The target was a bacterial UDP-2-acetamido-2,6-beta-L-arabino-hexul-4-ose reductase.

Target sequence: MFPLTMNVDARGSFTELIKTANCGQISINISKPGITKGQHWHHSKWEIFIVVSGHGLIQERQIGTDEVFNFEVSGDKIEAIHMLPGYTHNIINLSDTENLVTVMWANESFDPKHPDTFGEIVERN

Starting nanobody (VHH), numbered sequentially rather than by an antibody scheme: QLQLQESGPGLVKPSETLSLTCTVSGGSIKGDYLFWGWIRQPPGKGLEWIGHINHYEAANYNPSLENRVTISVDTSKNQFSLKLSSVTAADTAVYYCARYDERFGFDGHRGQGTLVTVSS

Predicted structure:
Amino acid sequence: MFPLTMNVDARGSFTELIKTANCGQISINISKPGITKGQHWHHSKWEIFIVVSGHGLIQERQIGTDEVFNFEVSGDKIEAIHMLPGYTHNIINLSDTENLVTVMWANESFDPKHPDTFGEIVERN
Amino acid sequence: QLQLQESGPGLVKPSETLSLTCTVSGGSIKGDYLFWGWIRQPPGKGLEWIGHINHYEAANYNPSLENRVTISVDTSKNQFSLKLSSVTAADTAVYYCARYDERFGFDGHRGQGTLVTVSS
């Protein structure tokens, strides 16, 4: 048994679960009611989001385009949603009362000295 | 708690450099997952991300602006800055400094915003 570092703030938590040389990084995200996270995209990194508990909305838009793709997700029907390179994305906790628990798999471990994260709000006005 | 505040001139002449500073209080600018950045909102338009930097000085910029933008960080003063060169009227906007978390992106911490007008 070994402890994991749970990163907690006012919006919930994020915990890196597994980091590997060949399969990237698996993490768990817990969002409190009403919280939106994300609003970013990557040049080369892809991710898979799997909501395992709660009720949420994942939105994606390809950079340079206007169409927003919406994926309503819940722990009652577990689905894997791809966050492809070049798509800005977010994840929204639609519940007023329950946490949203998401397993996240990225093909690359985060390297703070060579970040591949770029901001863009998914829904533009 | 954590607060971000923009400072700098509200009026910049065309072709000159827009320069802003963000002062962070109530928390440290250091953190491996934390990025410190700039967003702007032109009149009647949506928010546009300009770029961000971490305490290692690793920066990413909006590709549409990268030839004109430099973001710098000064950890000893708990500050970071924006320089946007060769400005035109299209760069008139409300500019916000903001904290960005690599795990989740924008986390809602941002300054009050400062209007910068590009005009002769």

All structures and outcomes came from comparing computationally predicted interfaces, and none was measured.

The first step made Asn60Val + Tyr100Met + Gly105Arg in the binder. Asn60, in CDR2, had hydrogen-bonded to the target backbone at Pro115 and Thr117 and rested against Phe118. In CDR3, Tyr100 had contacted target His40 and Thr117, and Gly105 had grazed target Gly38 and His40. The variant scored far below the starting design, which remained the current lead. No reliable binding pose emerged, so contacts could not explain the drop.

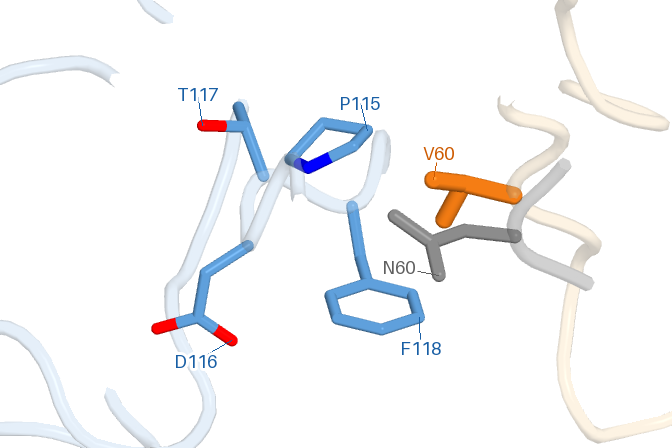
Asn60Val is shown with the old side chain in gray, the new one in orange and target residues Pro115 to Phe118 in blue. Here and below, any dashes link polar atoms that lie close in one sampled model; the text counts only contacts that most of the models share.

Step 2 returned to two of those binder positions with Asn60Gln + Gly105Asn and ranked about level with the current lead, which was retained. Gln60 kept the hydrogen bond to target Pro115 and the contact with Phe118, though not the bond to Thr117, while Asn105 only skimmed the surface. A longer amide thus appeared tolerable at position 60.

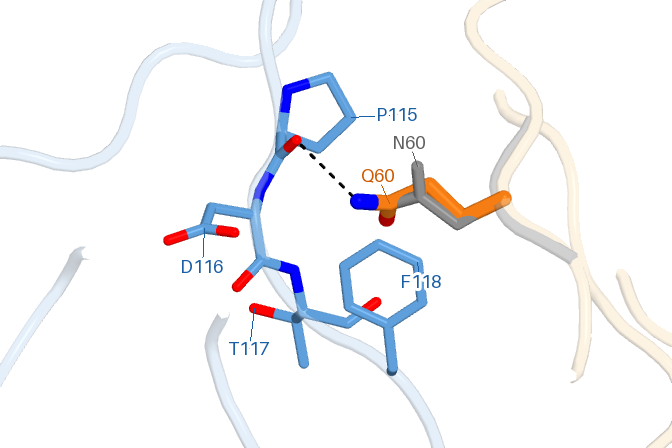
Asn60Gln is shown beside target Pro115, Asp116, Thr117 and Phe118.

Step 3 introduced Tyr61Leu + Phe104Trp. Tyr61, in CDR2, had brushed target Phe118. Phe104, in CDR3, had lain against target Arg11, Ser13, Phe14 and Lys37, with a main-chain hydrogen bond to Gly38. This design ranked better and became the current lead. Trp104 left target Phe14 but added Gly12, Asn29, Ser31 and Ile35, and the backbone of binder Arg103 gained a bond to target Lys37. Since Leu61 stayed peripheral, the larger indole ring was the likelier contributor, although it was not tested alone.

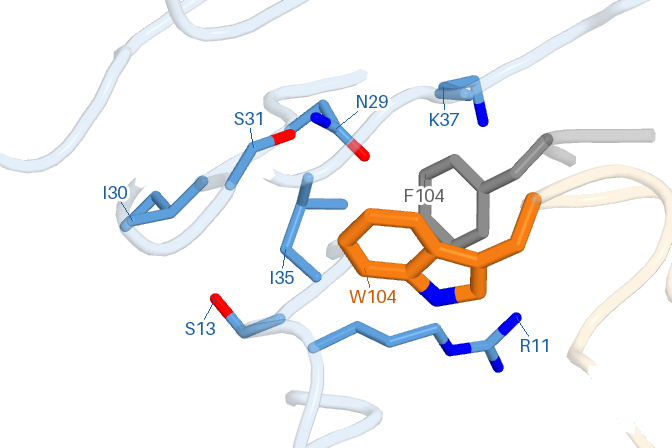
Phe104Trp is shown among target Arg11, Ser13, Asn29, Ser31, Ile35 and Lys37.

In step 4, Tyr100Trp + Trp104Phe reversed the change at position 104 and replaced a tyrosine that now hydrogen-bonded to target His40. The pair scored below the current lead. Trp100 made only glancing contacts, and Phe104 fell short of target Asn29, Ser31 and Ile35. Either loss could have been responsible.

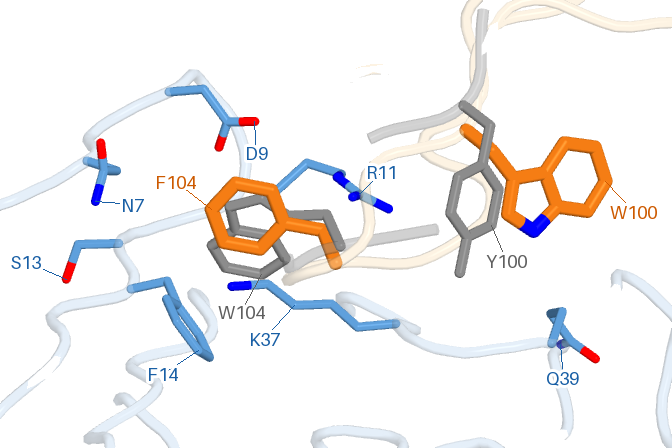
Trp104Phe and Tyr100Trp are shown with target Arg11, Ser13, Phe14, Lys37 and Gln39.

Step 5 tested Asn60Ser + Arg103Leu. Asn60 had held the target's Pro115 to Phe118 loop, and Arg103, in CDR3, had hydrogen-bonded to target Asn7 and leaned on Phe14. The result ranked worse. Ser60 bonded to target Thr117 but no longer to Pro115, and Leu103 preserved the packing without the bond to target Asn7. The missing polar contacts were a plausible cause.

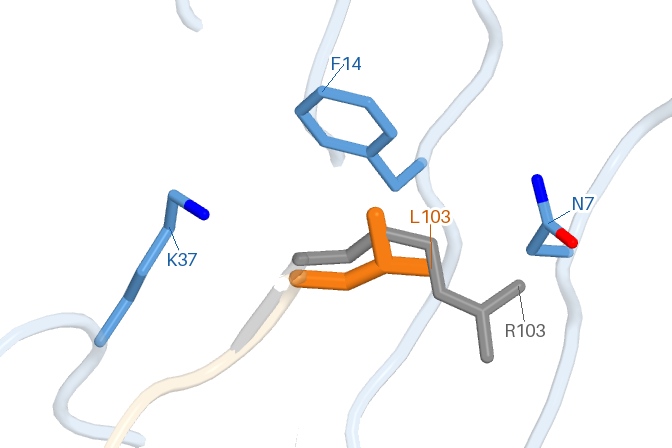
Arg103Leu is shown next to target Asn7, Phe14 and Lys37.

His52Ala + Glu102Asp followed in step 6. His52, in CDR2, had bonded to the backbone of target Thr117. Glu102, in CDR3, had formed a salt bridge with target Lys45, a hydrogen bond with Thr117 and a contact with Phe110. The variant scored below the current lead. Asp102 retained those interactions, whereas Ala52 lost touch with the target. Removal of the histidine may therefore have mattered, although the contacts of binder Trp104 also changed.

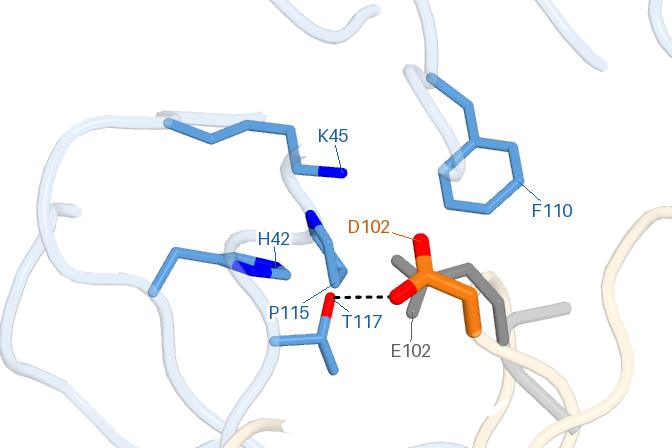
Glu102Asp is shown with target Lys45, Phe110 and Thr117.

Step 7 combined Tyr56Gly + Glu102Asp + Gly105Asp. Tyr56, in CDR2, had covered target Pro112 and Lys113, Glu102 had paired with target Lys45, and Gly105 had lightly touched target Arg11 and Gly38. The combination ranked far worse. The binder shifted, Gly56 made no lasting contact and Asp102 lacked the salt bridge. A new ion pair between Asp105 and target Arg11 evidently did not compensate.

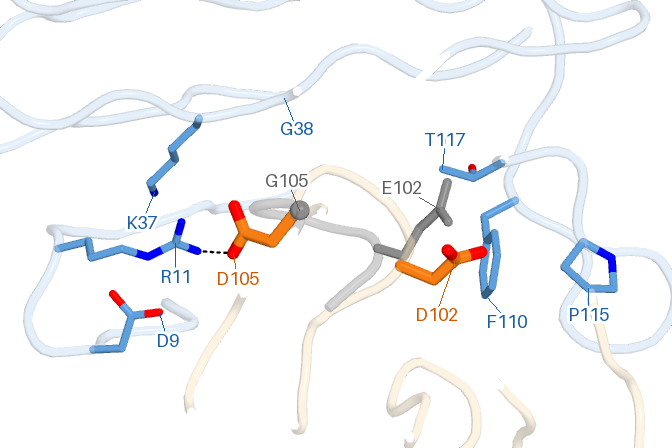
Glu102Asp and Gly105Asp are shown with target Arg11, Gly38, Phe110 and Thr117.

Step 8 made Tyr33Lys + Arg103Lys. Tyr33, in CDR1, had hydrogen-bonded to target Glu16 and sat against Phe110, while Arg103 had engaged target Asn7 and Phe14. This design scored far below the current lead. Lys33 and Lys103 formed salt bridges with target Glu16 and Glu47, respectively, but binder Tyr100 and Glu102 lost their hydrogen bonds to target His40 and Thr117. Accommodating the new charge pairs may have disturbed CDR3.

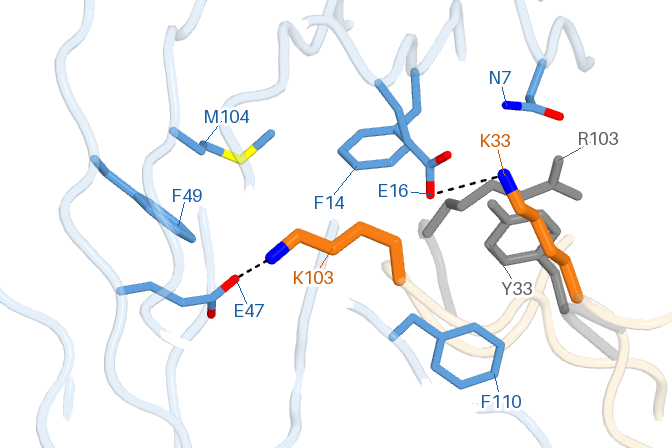
Arg103Lys and Tyr33Lys are shown among target Phe14, Glu16, Glu47, Met104 and Phe110.

In step 9, His55Tyr + Leu61Tyr + Trp104Phe altered a CDR2 histidine with no persistent contact and undid both step 3 mutations. It ranked worse. Tyr55 and Tyr61 made little or no contact, and Phe104 again failed to reach target Asn29, Ser31 and Ile35. As in step 4, this suggested a preference for tryptophan without isolating it.

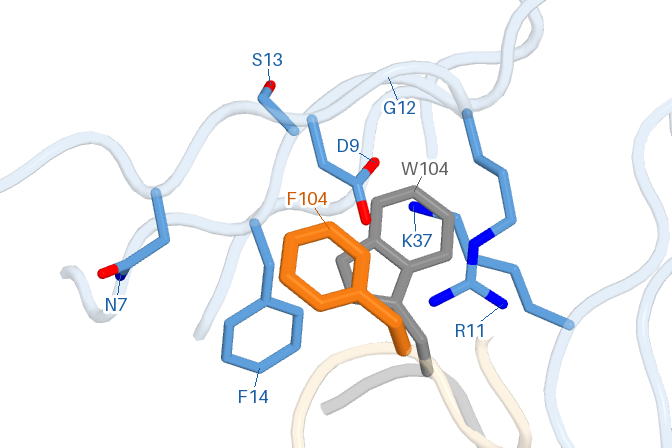
Trp104Phe is shown with target Asn7, Asp9, Arg11, Ser13, Phe14 and Lys37.

Step 10, Asn60Phe + Arg103Leu, replaced the side chains that had bonded to target Pro115 and Thr117 and to target Asn7. The design scored far below the current lead and could not be placed reliably on the target. It differed from the step 5 variant only at position 60, so phenylalanine appeared more disruptive there than serine, perhaps because its ring crowded the target loop.

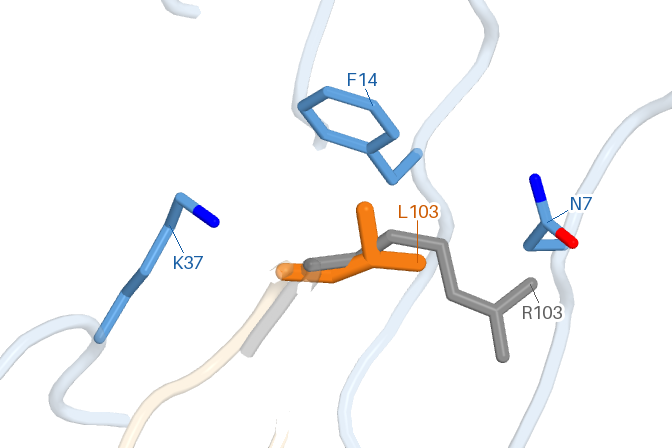
Arg103Leu is shown with target Asn7, Phe14 and Lys37.

Step 11 applied Asp32Trp + Asn60Phe, changing a CDR1 residue that had touched target Pro112 along with the same loop-binding asparagine. It ranked far worse, and its binding mode was again uncertain. Phe60 was the shared suspect, although a cost from Trp32 could not be excluded.

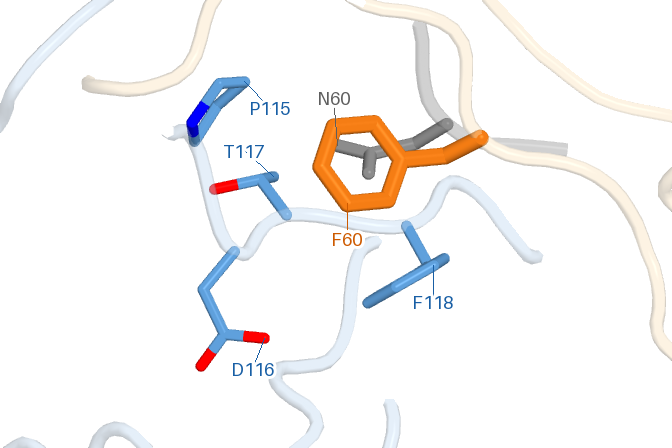
Asn60Phe is shown with target residues Pro115 to Phe118.

Step 12 examined Tyr33Val + Gly105Glu. Tyr33 had contacted target Glu16 and Phe110, and Gly105 had lain just within reach of target Arg11 and Gly38. The pair scored below the current lead. Val33 kept only target Phe110, and Glu105 formed a salt bridge with target Arg11. The pose moved, and the probable cost included the broken links from binder Tyr100 to target His40 and from binder Glu102 to target Lys45.

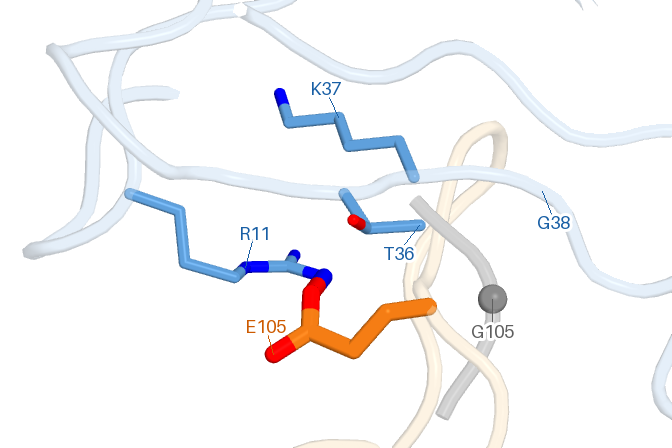
Gly105Glu is shown beside target Arg11, Thr36, Lys37 and Gly38.

In step 13, Tyr56Lys + Glu102Tyr replaced the ring lying over target Pro112 and Lys113 and the acid paired with target Lys45. The variant ranked far worse. Lys56 found no stable partner, possibly because target Lys113 repelled it. Tyr102 offered target Lys45 a hydrogen bond in place of the salt bridge, and binder Trp104 withdrew from target Ser31 and Ile35.

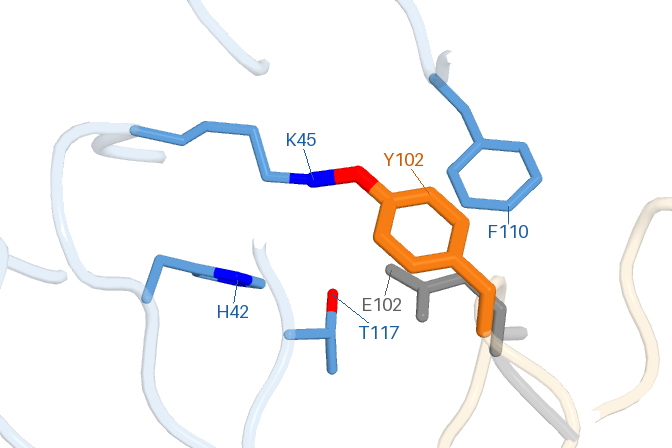
Glu102Tyr is shown with target His42, Lys45, Phe110 and Thr117.

Step 14, His52Gln + Tyr56Asp, changed the CDR2 residues that had met target Thr117 and target Pro112 and Lys113. It scored below the current lead. Gln52 lost the hydrogen bond, and Asp56 formed no steady contact despite the nearby target lysine. Like glycine and lysine, aspartate seemed unable to replace the broad aromatic face at position 56.

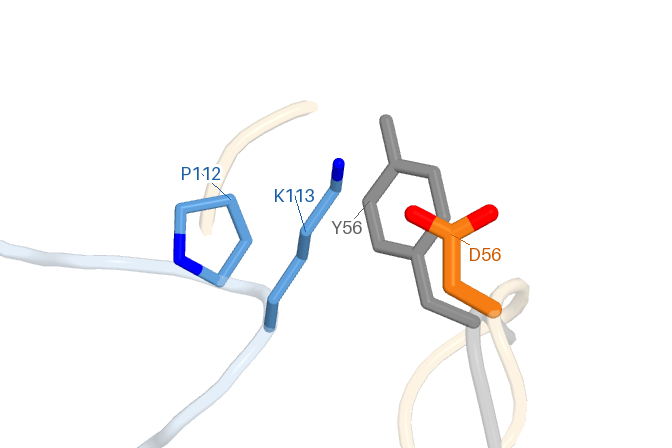
Tyr56Asp is shown near target Pro112 and Lys113.

Step 15 introduced Ala58Trp + Trp104His + Gly105Asp. Ala58, in CDR2, had touched target Lys113 and Pro115, Trp104 had spanned the target surface between Arg11 and Ile35, and Gly105 had made only marginal contact. The design ranked far worse. All three new side chains hydrogen-bonded to the target backbone, but His104 did not reach target Asn29, Ser31 or Ile35. The added polar bonds may have been a poor exchange for the indole's packing.

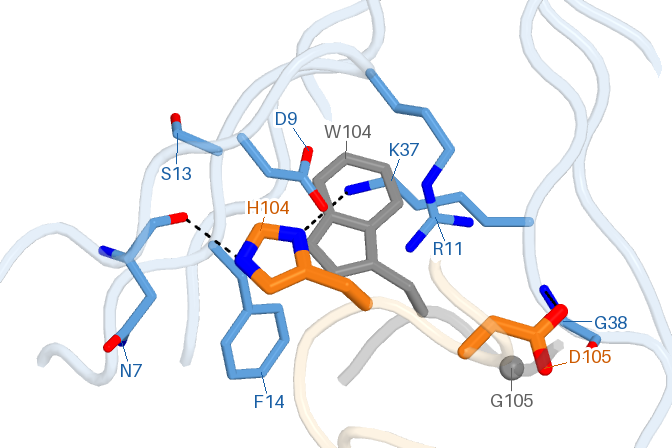
Trp104His and Gly105Asp are shown among target Asn7, Asp9, Arg11, Lys37 and Gly38.

Asn60Asp + Arg103Gly, in step 16, revisited the binder's contacts with the target Pro115 loop and with target Asn7 and Phe14. The variant scored below the current lead. Gly103 retained only its backbone bond to target Lys37. Asp60 bonded to target Thr117 but not Pro115, presumably because a carboxylate cannot donate a hydrogen bond to a backbone carbonyl.

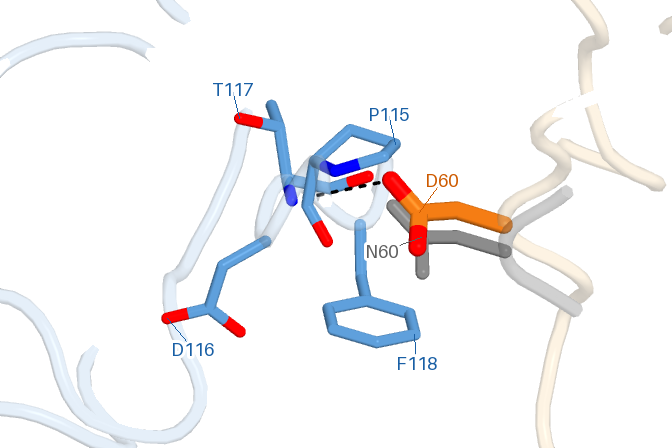
Asn60Asp is shown beside target Pro115, Asp116, Thr117 and Phe118.

Step 17 combined Tyr33Ile + Asn54Thr + Arg103Thr. The original side chains had hydrogen-bonded to target Glu16, the Pro112 backbone and Asn7, respectively. This design scored above the current lead and replaced it. In a shifted pose, Ile33 lay against target Asn7, Glu16 and Phe110, and Thr54, in CDR2, kept the bond to target Pro112 while adding packing. Thr103 contacted target Phe14 and Asn29 and made a main-chain bond to Gly38. The compact, beta-branched residues may together have allowed a closer fit, even though binder Tyr100 lost its bond to target His40.

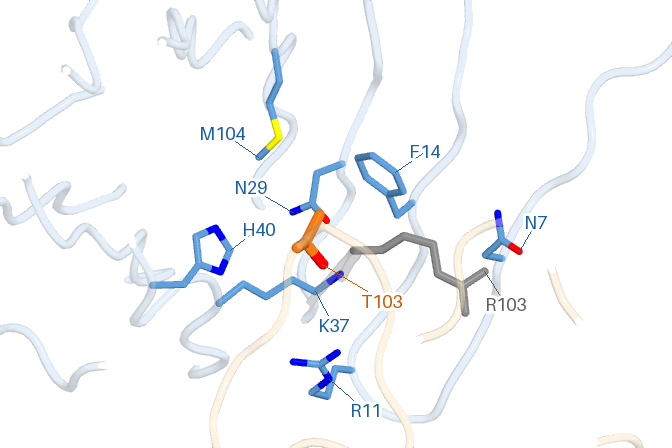
Arg103Thr is shown with target Asn7, Phe14, Asn29, Lys37 and His40.

Step 18 made Asn60Met + Asp107Ser in that design. Asn60 had still bonded to target Pro115 and Thr117, and Asp107, in CDR3, had formed a salt bridge with target Arg11. The pair ranked worse. Met60 rested on the loop without hydrogen bonds, and Ser107 scarcely reached target Arg11. Both polar losses could have contributed.

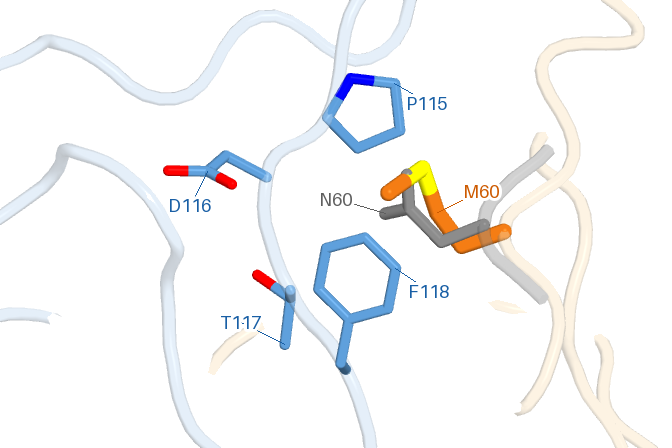
Asn60Met is shown with target residues Pro115 to Phe118.

The best design overall came from step 17 and carried Tyr33Ile + Asn54Thr + Tyr61Leu + Arg103Thr + Phe104Trp. It ranked far better than the starting nanobody, and its interface was predicted with confidence.

Final sequence: QLQLQESGPGLVKPSETLSLTCTVSGGSIKGDILFWGWIRQPPGKGLEWIGHITHYEAANLNPSLENRVTISVDTSKNQFSLKLSSVTAADTAVYYCARYDETWGFDGHRGQGTLVTVSS

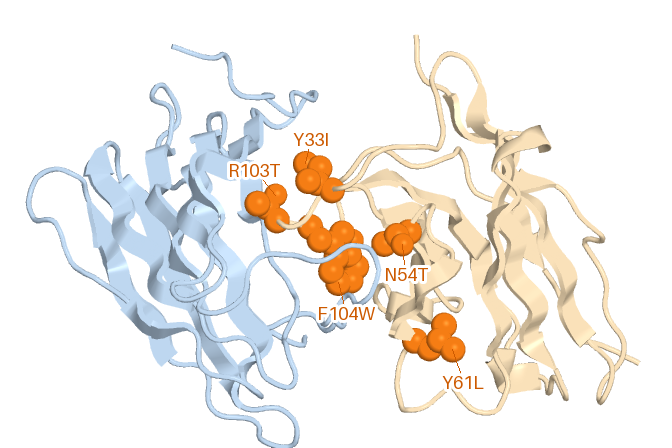
The final complex is shown with the target in pale blue, the binder in pale orange and the side chains that differ from the start as orange spheres.

Overall, the predictions favored a binder that gripped the target loop from Phe110 to Gly119 through backbone hydrogen bonds and aromatic packing. Binder position 60 was best served by an amide, since only asparagine and glutamine bonded to target Pro115. His52 and Thr54 supplied further bonds to the loop's backbone, while Phe35, Trp49, Tyr56 and Ala58 covered its surface. The predictions also favored compact branched residues at binder positions 33, 54 and 103 as a set, although the variant with Val33 showed that branching was no guarantee.

In CDR3, the preferred residues were a large aromatic at position 104 and acids at 102 and 107, with partners that depended on the pose. In the final model, Trp104 kept its main-chain bond to target Gly38 but lay against His40, Phe118 and Gly119. Glu102 bonded to target Gln25, close to the like-charged Glu16, and Asp107 paired with target Arg11.

The predictions disfavored hydrophobic residues at binder position 60, removal of His52 or Tyr56, smaller rings at 104, and new salt bridges gained at the expense of existing contacts. Because every step changed several residues, these preferences for individual positions remained inferences.